Engineer: The surface this minibinder covers on its target, a NUDIX hydrolase from Desulfovibrio, is a set of strands and their neighboring loops.

Target: MKRQVVCPHCGEPYSSYKNPTPTADVVIYSPDRGVVIISRANEPVGFALPGGFIEEGECAETAAVREMREETGLDVELTGLLGVYSRPDRDPRQHTLTVAFTGRPRNPEALCAGDDAAQAA

Starting binder: QKERESYARLPMKGAGDADDPDREHLLLKAIEVEKDGKTTARNTLVYVDADGNEEELVEATVTYPASAKRVAFWLPVSEETADLMIQ

Predicted starting complex, target first:
């Protein structure tokens, strides 16, 4: 979708495309533990699959693996593509387009969410 | 003591957008109770058919510090339940 924006330097309007923001999520599954869920206290509040933004210059698969390390501490081997999820209102922050993968953790015992995961056990 | 209810759709294997409100889906319901500096979350994974009928698949409780901003945990789904989400 095109929209008018204002140049912050000169104040003149110009058109720009505003696209959905790409993200990557993973259904991390281990037969003896189940699937990984993230609970967030802030933005967005609630429960979700682990995942995050795909960065400029990064393939979706690379982003998925990187985000799993960042959010869960798990080294994930991707096992499949589950789907693409892009309903405009799925993320209250902005319109996102999510590529959802399935994956198997190499180190399932290492699950953490920063410092807080060690205390939740 | 504070209580909060929240919901999230989880993806299901199959055609189409999992966010479509008219198709069958998986719903994660959570009731969080904060007491004495800890949050206890009772998590229920529910299958919702196209008519809106619900079937509870798994329930799990997780406790963590109320100050936590983000918590990762295992939802202990059976292999049969996991097949709804993976191959």
């Amino acid at each position: 979708m095109k929209r008018q924006v204002v140049c912050p330097h000169c104040g003149e309007p110009y058109s720009s495309y505003k696209n959905p923001t790409p993200t990557a999520d993973v259904v991390i599954y281990s037969p003896d533990r189940g699937v990984v869920i993230i609970s967030r206290a802030n933005e967005p509040v609630g429960f979700a699959l682990p995942g995050g933004f795909i960065e400029e210059g990064e393939c979706a698969e690379t982003a998925a693996v990187r985000e799993m390390r960042e959010e869960t501490g798990l080294d994930v081997e991707l096992t499949g593509l589950l789907g693409v999820y892009s309903r405009p209102d799925r993320d209250p922050r902005q319109h996102t387009l999510t590529v959802a993968f399935t994956g198997r953790p190499r180190n399932p015992e290492a699950l953490c969410a920063g410092d807080d995961a060690a205390q939740a056990a | 003591q504070k209580e909060r209810e929240s919901y999230a759709r989880l993806p299901m294997k199959g055609a189409g957008d999992a966010d479509d409100p008219d198709r069958e889906h998986l719903l994660l319901k959570a009731i969080e109770v904060e007491k004495d500096g800890k949050t206890t979350a009772r998590n229920t994974l529910v299958y919702v058919d196209a008519d809106g009928n619900e079937e509870e698949l798994v329930e799990a409780t997780v406790t963590y510090p109320a100050s936590a901003k983000r918590v990762a945990f295992w939802l202990p789904v059976s292999e049969e339940t996991a097949d709804l989400m993976i191959q």

Analyst: The binder's fifth strand pairs with target Val35, Ile37 and Ser39, while a loop reaches target Tyr85 and Arg87. Residues are the binder's unless called the target's. Every structure here, and every gain, loss or tie, is computed rather than measured.

Engineer: Do Pro65 to Tyr and Trp74 to Tyr improve, impair or maintain binding?

Analyst: They likely impair it greatly. Tyr65 reaches target Gln119, but the smaller ring at 74, on the fifth strand, loses target Ser30, Val35 and Leu74. New hydrogen bonds apparently cannot replace that packing.

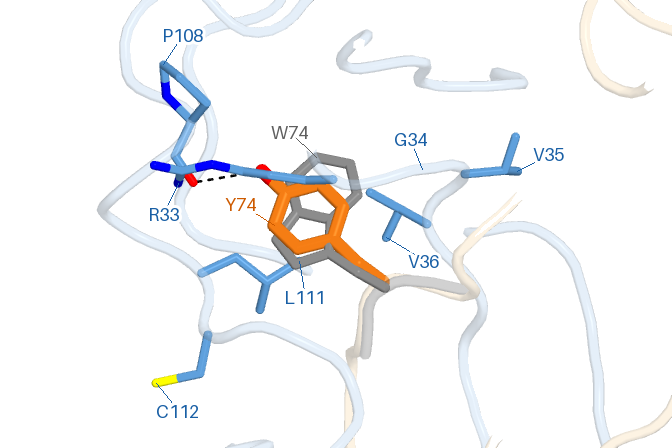
Trp74 to Tyr near target Val35 and Pro108, with the old side chain gray, the new orange and the target blue. The close-ups each come from a single predicted structure, whose polar contacts are dashed; some don't hold up in repeat predictions, and the text doesn't count them.

Engineer: Do Ala30 to Met, Lys69 to Ser, Arg70 to Asn and Leu75 to Gln make a weaker binder?

Analyst: Yes, it is predicted to be weaker. Loop residue 69 loses its backbone hydrogen bond to target Ala41. On the fifth strand, position 70 gives up a salt bridge with target Glu71, and polar Gln75 leaves target Ile37.

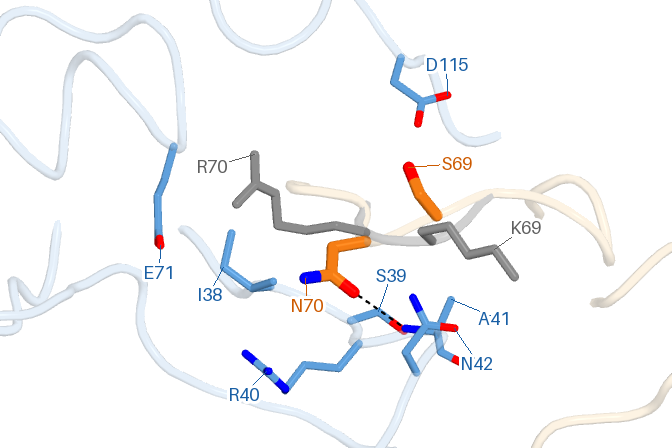
Arg70 to Asn and Lys69 to Ser near target Ala41 and Glu71.

Engineer: Which way do Ser6 to Arg and Asp19 to Gly shift affinity?

Analyst: Likely neither way. Arg6, on the first strand, hydrogen-bonds to target Ser39, while the loop loses Asp19's salt bridge to target Arg90. These may cancel, or both may matter little.

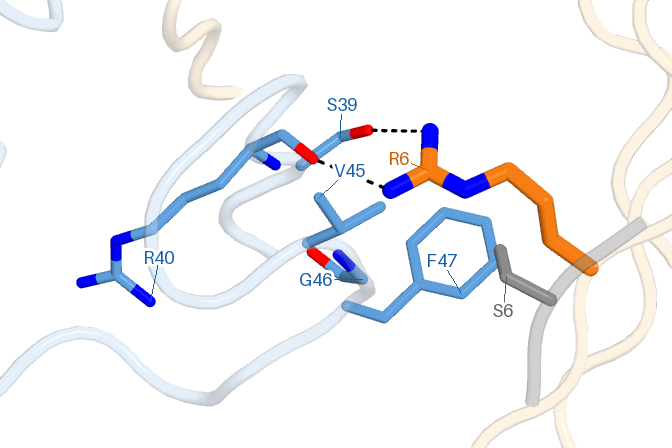
Ser6 to Arg near target Ser39, Arg40 and Gly46.

Engineer: Assume Pro65 to Lys, Lys69 to Val, Arg70 to Asp and Ser78 to Ala. Is binding predicted to drop?

Analyst: Yes, sharply. This mutant also loses the bond from 69 to target Ala41 and the bridge to target Glu71. Asp70 bonds to the target's backbone instead, seemingly without compensating.

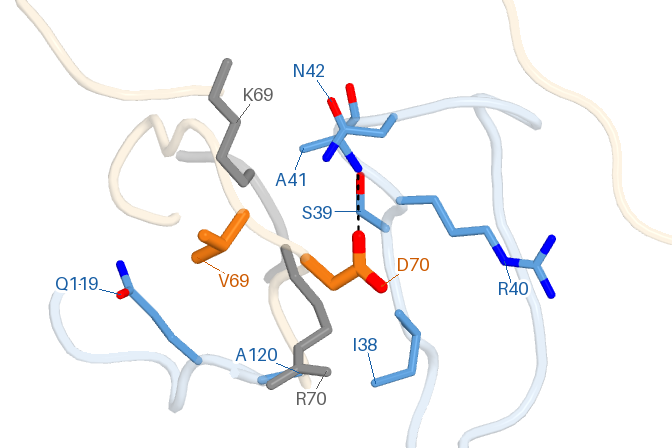
Arg70 to Asp and Lys69 to Val near target Arg40 and Ala41.

Engineer: Estimate the effect of Asp17 to Leu, Ala68 to Asn, Val71 to Gly and Ala82 to Val.

Analyst: They likely impair binding. Gly71 still pairs with target Ser39, but its neighbors lose their hold on target Ala41 and Ile38. Flexible glycine may loosen the fifth strand.

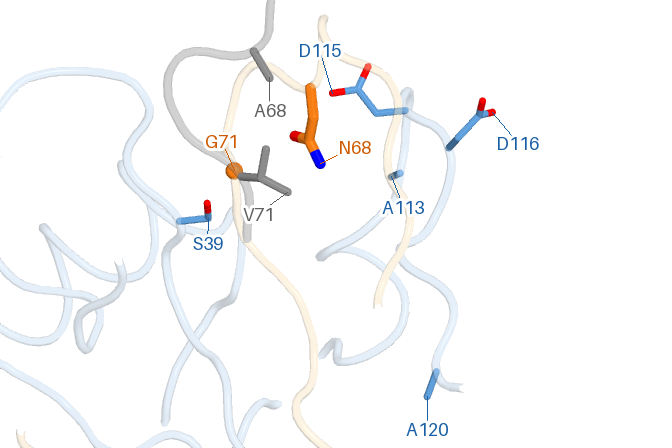
Val71 to Gly and Ala68 to Asn, with target Ser39 and Asp115.

Engineer: Do Pro21 to Gln and Thr63 to Trp weaken binding?

Analyst: No, predicted binding is about unchanged. Loop residue 21 still only grazes target Arg87. Trp63, on the fourth strand, pairs with and rests against target Gln119, without evident benefit.

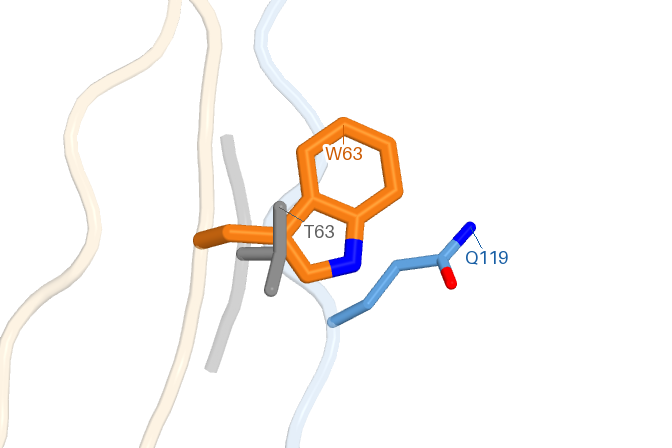
Thr63 to Trp beside target Gln119.

Engineer: Predict how Ala18 to Pro and Arg23 to Asn shift affinity.

Analyst: Upward; affinity likely rises, and this becomes the best design so far. Pro18 lies against target Tyr85 as alanine did, and position 23 stays out of steady contact. Proline may stiffen this loop, where Lys13 gains a hydrogen bond to target Leu81, but neither substitution appears alone.

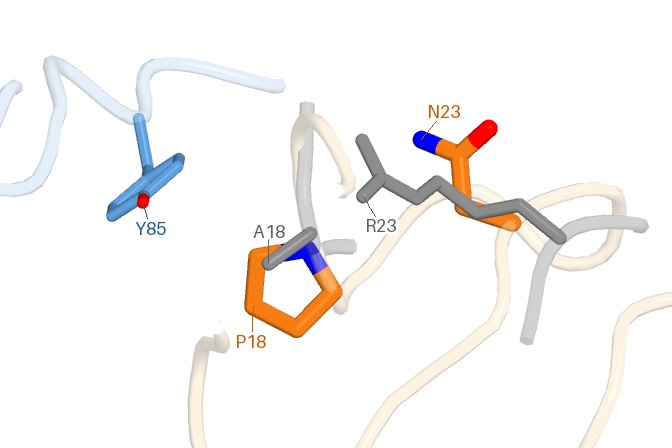
Ala18 to Pro and Arg23 to Asn, with target Tyr85.

Engineer: Suppose Arg4 to Gln and Asp17 to Ala are added. Does binding drop?

Analyst: Yes, it is predicted to drop. Gln4, on the first strand, loses faint contacts around target Arg40. In the loop, Ala17 keeps target Tyr85 but loses target Arg87, whose positive charge plausibly suits aspartate.

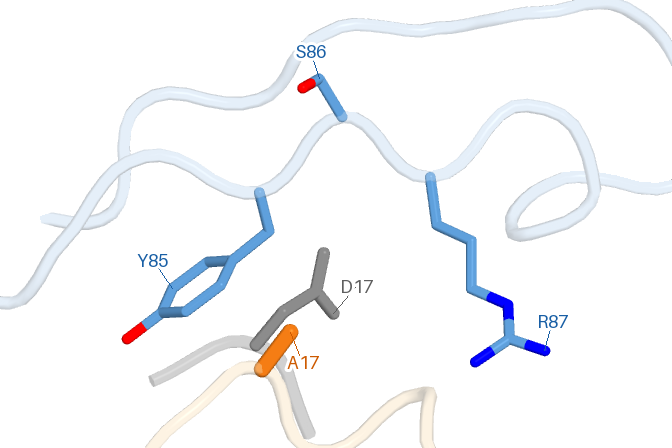
Asp17 to Ala near target Tyr85 and Arg87.

Engineer: Do Lys13 to Pro and Lys69 to Gln improve, impair or maintain binding?

Analyst: They likely maintain it. Pro13 gives up the hydrogen bond to target Leu81, while Gln69 keeps its backbone bond and adds a hydrogen bond to target Asn42, perhaps an even trade.

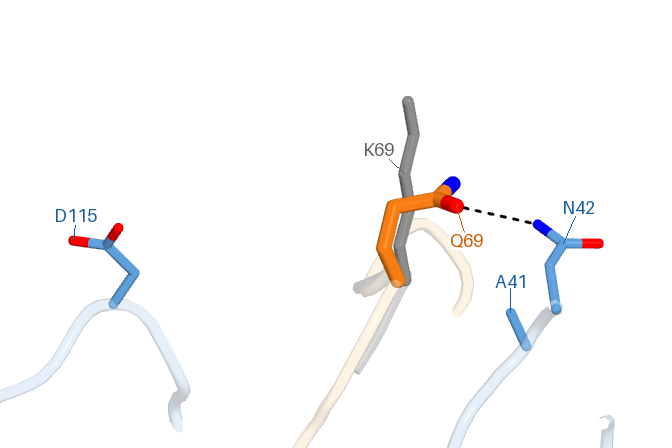
Lys69 to Gln near target Ala41 and Asn42.

Engineer: Do Lys69 to Glu, Leu75 to Arg, Ala82 to Ser and Met85 to Tyr make a weaker binder?

Analyst: Yes, far weaker by prediction. Arg75 keeps its backbone pairing but stops packing against target Val35, as does position 85 in the helix. That nonpolar patch probably suits leucine better than a charge.

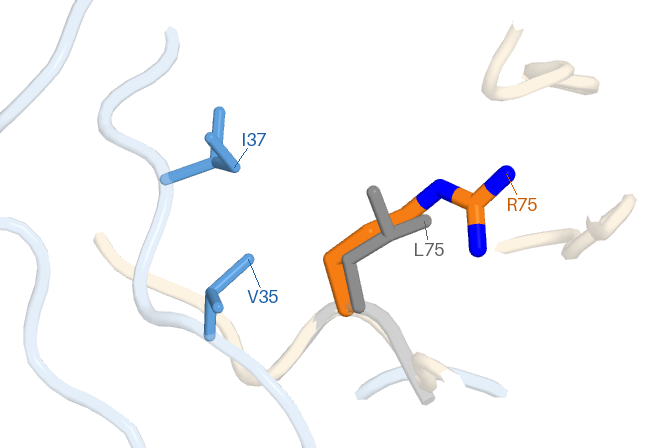
Leu75 to Arg near target Val35 and Ile37.

Engineer: In which direction do Arg70 to Glu and Ala72 to Val move affinity?

Analyst: Neither; it likely holds. Position 70 switches its salt bridge from target Glu71 to target Arg40. Val72 adds packing and backbone bonds to target Ala118 and Ala120, so the contacts alone don't explain the tie.

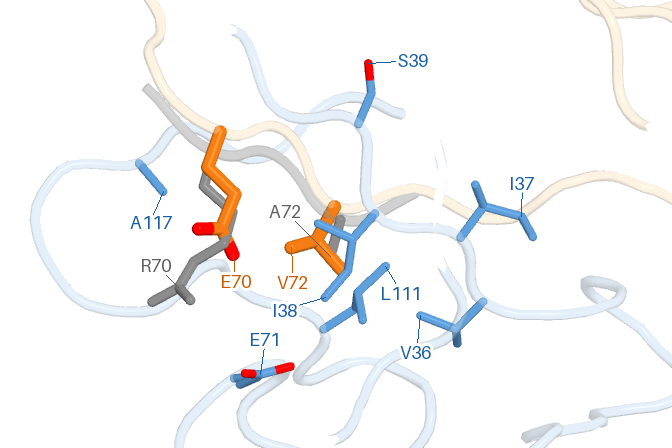
Ala72 to Val and Arg70 to Glu near target Ile38 and Leu111.

Engineer: Assume Met12 to Ile, Asn43 to Leu, Arg70 to Glu and Ile86 to Thr. Does binding fall?

Analyst: No, it is predicted to rise, and all four join the best design so far. Leu43, on the third strand, settles against target Phe47, which asparagine only brushed. That hydrophobic match is a plausible cause, though not isolated. Ile12 stays peripheral, Glu70 bridges to target Arg40 despite nearby target Glu71, and Thr86 loses target Val27 and Tyr29.

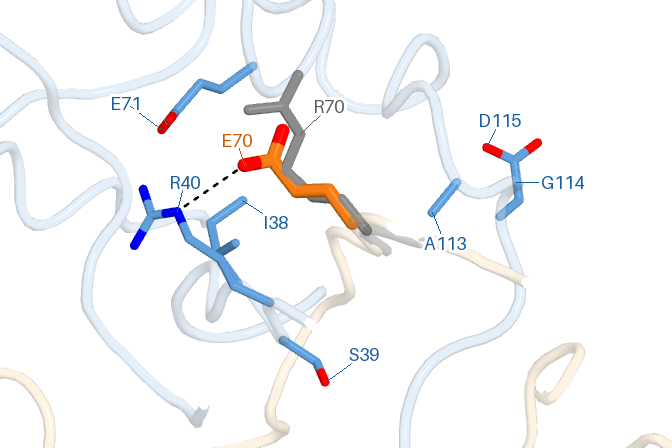
Arg70 to Glu near target Arg40 and Glu71.

Engineer: Estimate what Leu28 to Tyr, Thr61 to Val, Glu70 to Gln and Trp74 to Tyr do to binding.

Analyst: They likely impair it severely. Tyr28 keeps leucine's partners, but Gln70 loses the salt bridge, and Tyr74 loses target Ile28, Leu74 and Pro105, among others. An underfilled pocket is again the suspect.

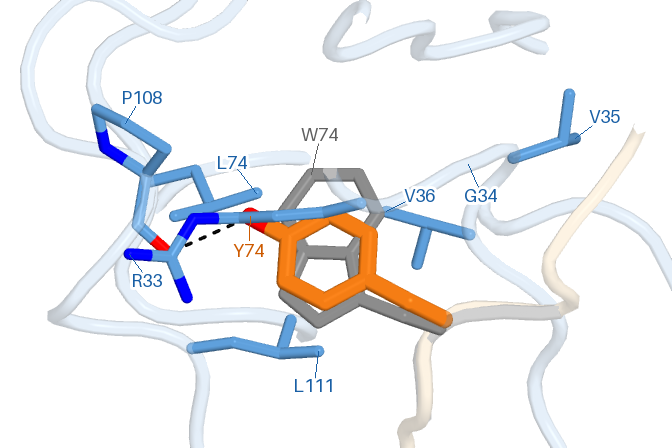
Trp74 to Tyr near target Val36, Leu74 and Pro108.

Engineer: Do Asp19 to Gly and Ala60 to Ser weaken the binder?

Analyst: No, expected binding is much the same. Ser60 stays at the margin, and Gly19 again removes the bridge to target Arg90, which suggests it is dispensable.

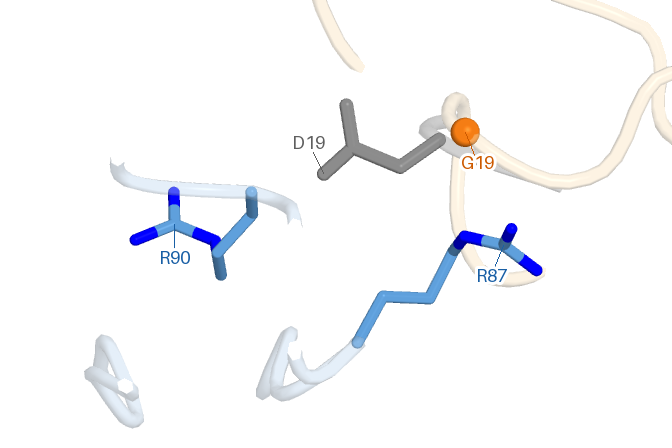
Asp19 to Gly near target Arg87 and Arg90.

Engineer: Predict the shift from Ala60 to Ser and Glu70 to Met.

Analyst: Affinity likely stays level. Ser60 makes no lasting contact. Met70 still lies against target Ile38, shedding both the attraction to target Arg40 and the repulsion from target Glu71, so charge seems optional here.

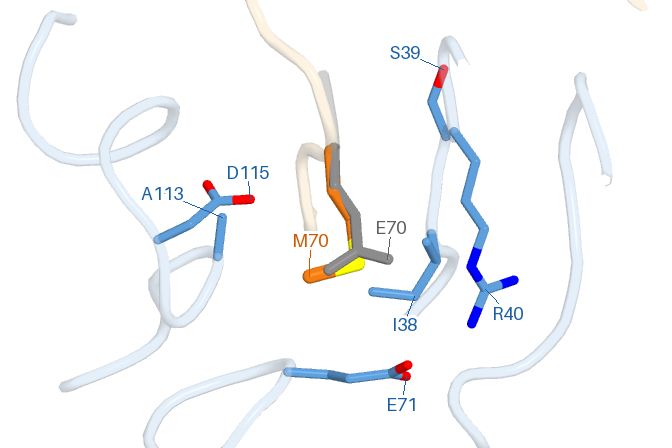
Glu70 to Met near target Ile38 and Glu71.

Engineer: With Leu10 to Trp, Val62 to Glu, Lys69 to Tyr and Trp74 to Phe, is binding predicted to drop?

Analyst: Yes, it is. Trp10 gains target Ile37 and Tyr69 keeps its backbone bond, but Glu62 leaves target Ala118. Phe74, like tyrosine, misses target Ile28, Leu74 and Pro105, suggesting that ring size matters.

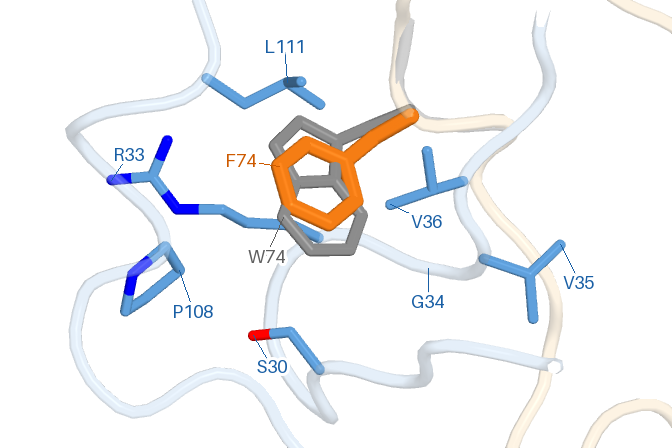
Trp74 to Phe near target Val36, Pro108 and Leu111.

Engineer: Which design is best overall?

Analyst: The mutant combining Met12 to Ile, Ala18 to Pro, Arg23 to Asn, Asn43 to Leu, Arg70 to Glu and Ile86 to Thr. It is predicted to bind far better than the start, with a confidently modelled interface.

Its sequence: QKERESYARLPIKGAGDPDDPDNEHLLLKAIEVEKDGKTTARLTLVYVDADGNEEELVEATVTYPASAKEVAFWLPVSEETADLMTQ

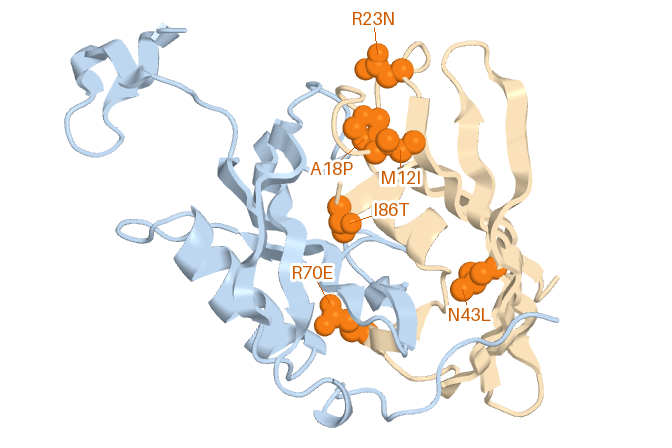
The final complex, with the target pale blue, the binder pale orange and changed side chains as orange spheres.

Engineer: What does this target want from a binder?

Analyst: The predictions favor backbone pairing from binder positions 69 to 75, with tryptophan at 74 filling the pocket and nonpolar Phe73 and Leu75 over target Ile37. They also favor hydrophobic residues at 28 and 43 around target Phe47, and Asp17 and Pro18 beside target Tyr85. Position 70 accepts arginine, glutamate or methionine.

Substitutions come in groups, so individual blame is inferred, but the predictions discourage smaller rings at 74, polar or charged residues at 75, glycine at 71, and losing the backbone bond to target Ala41.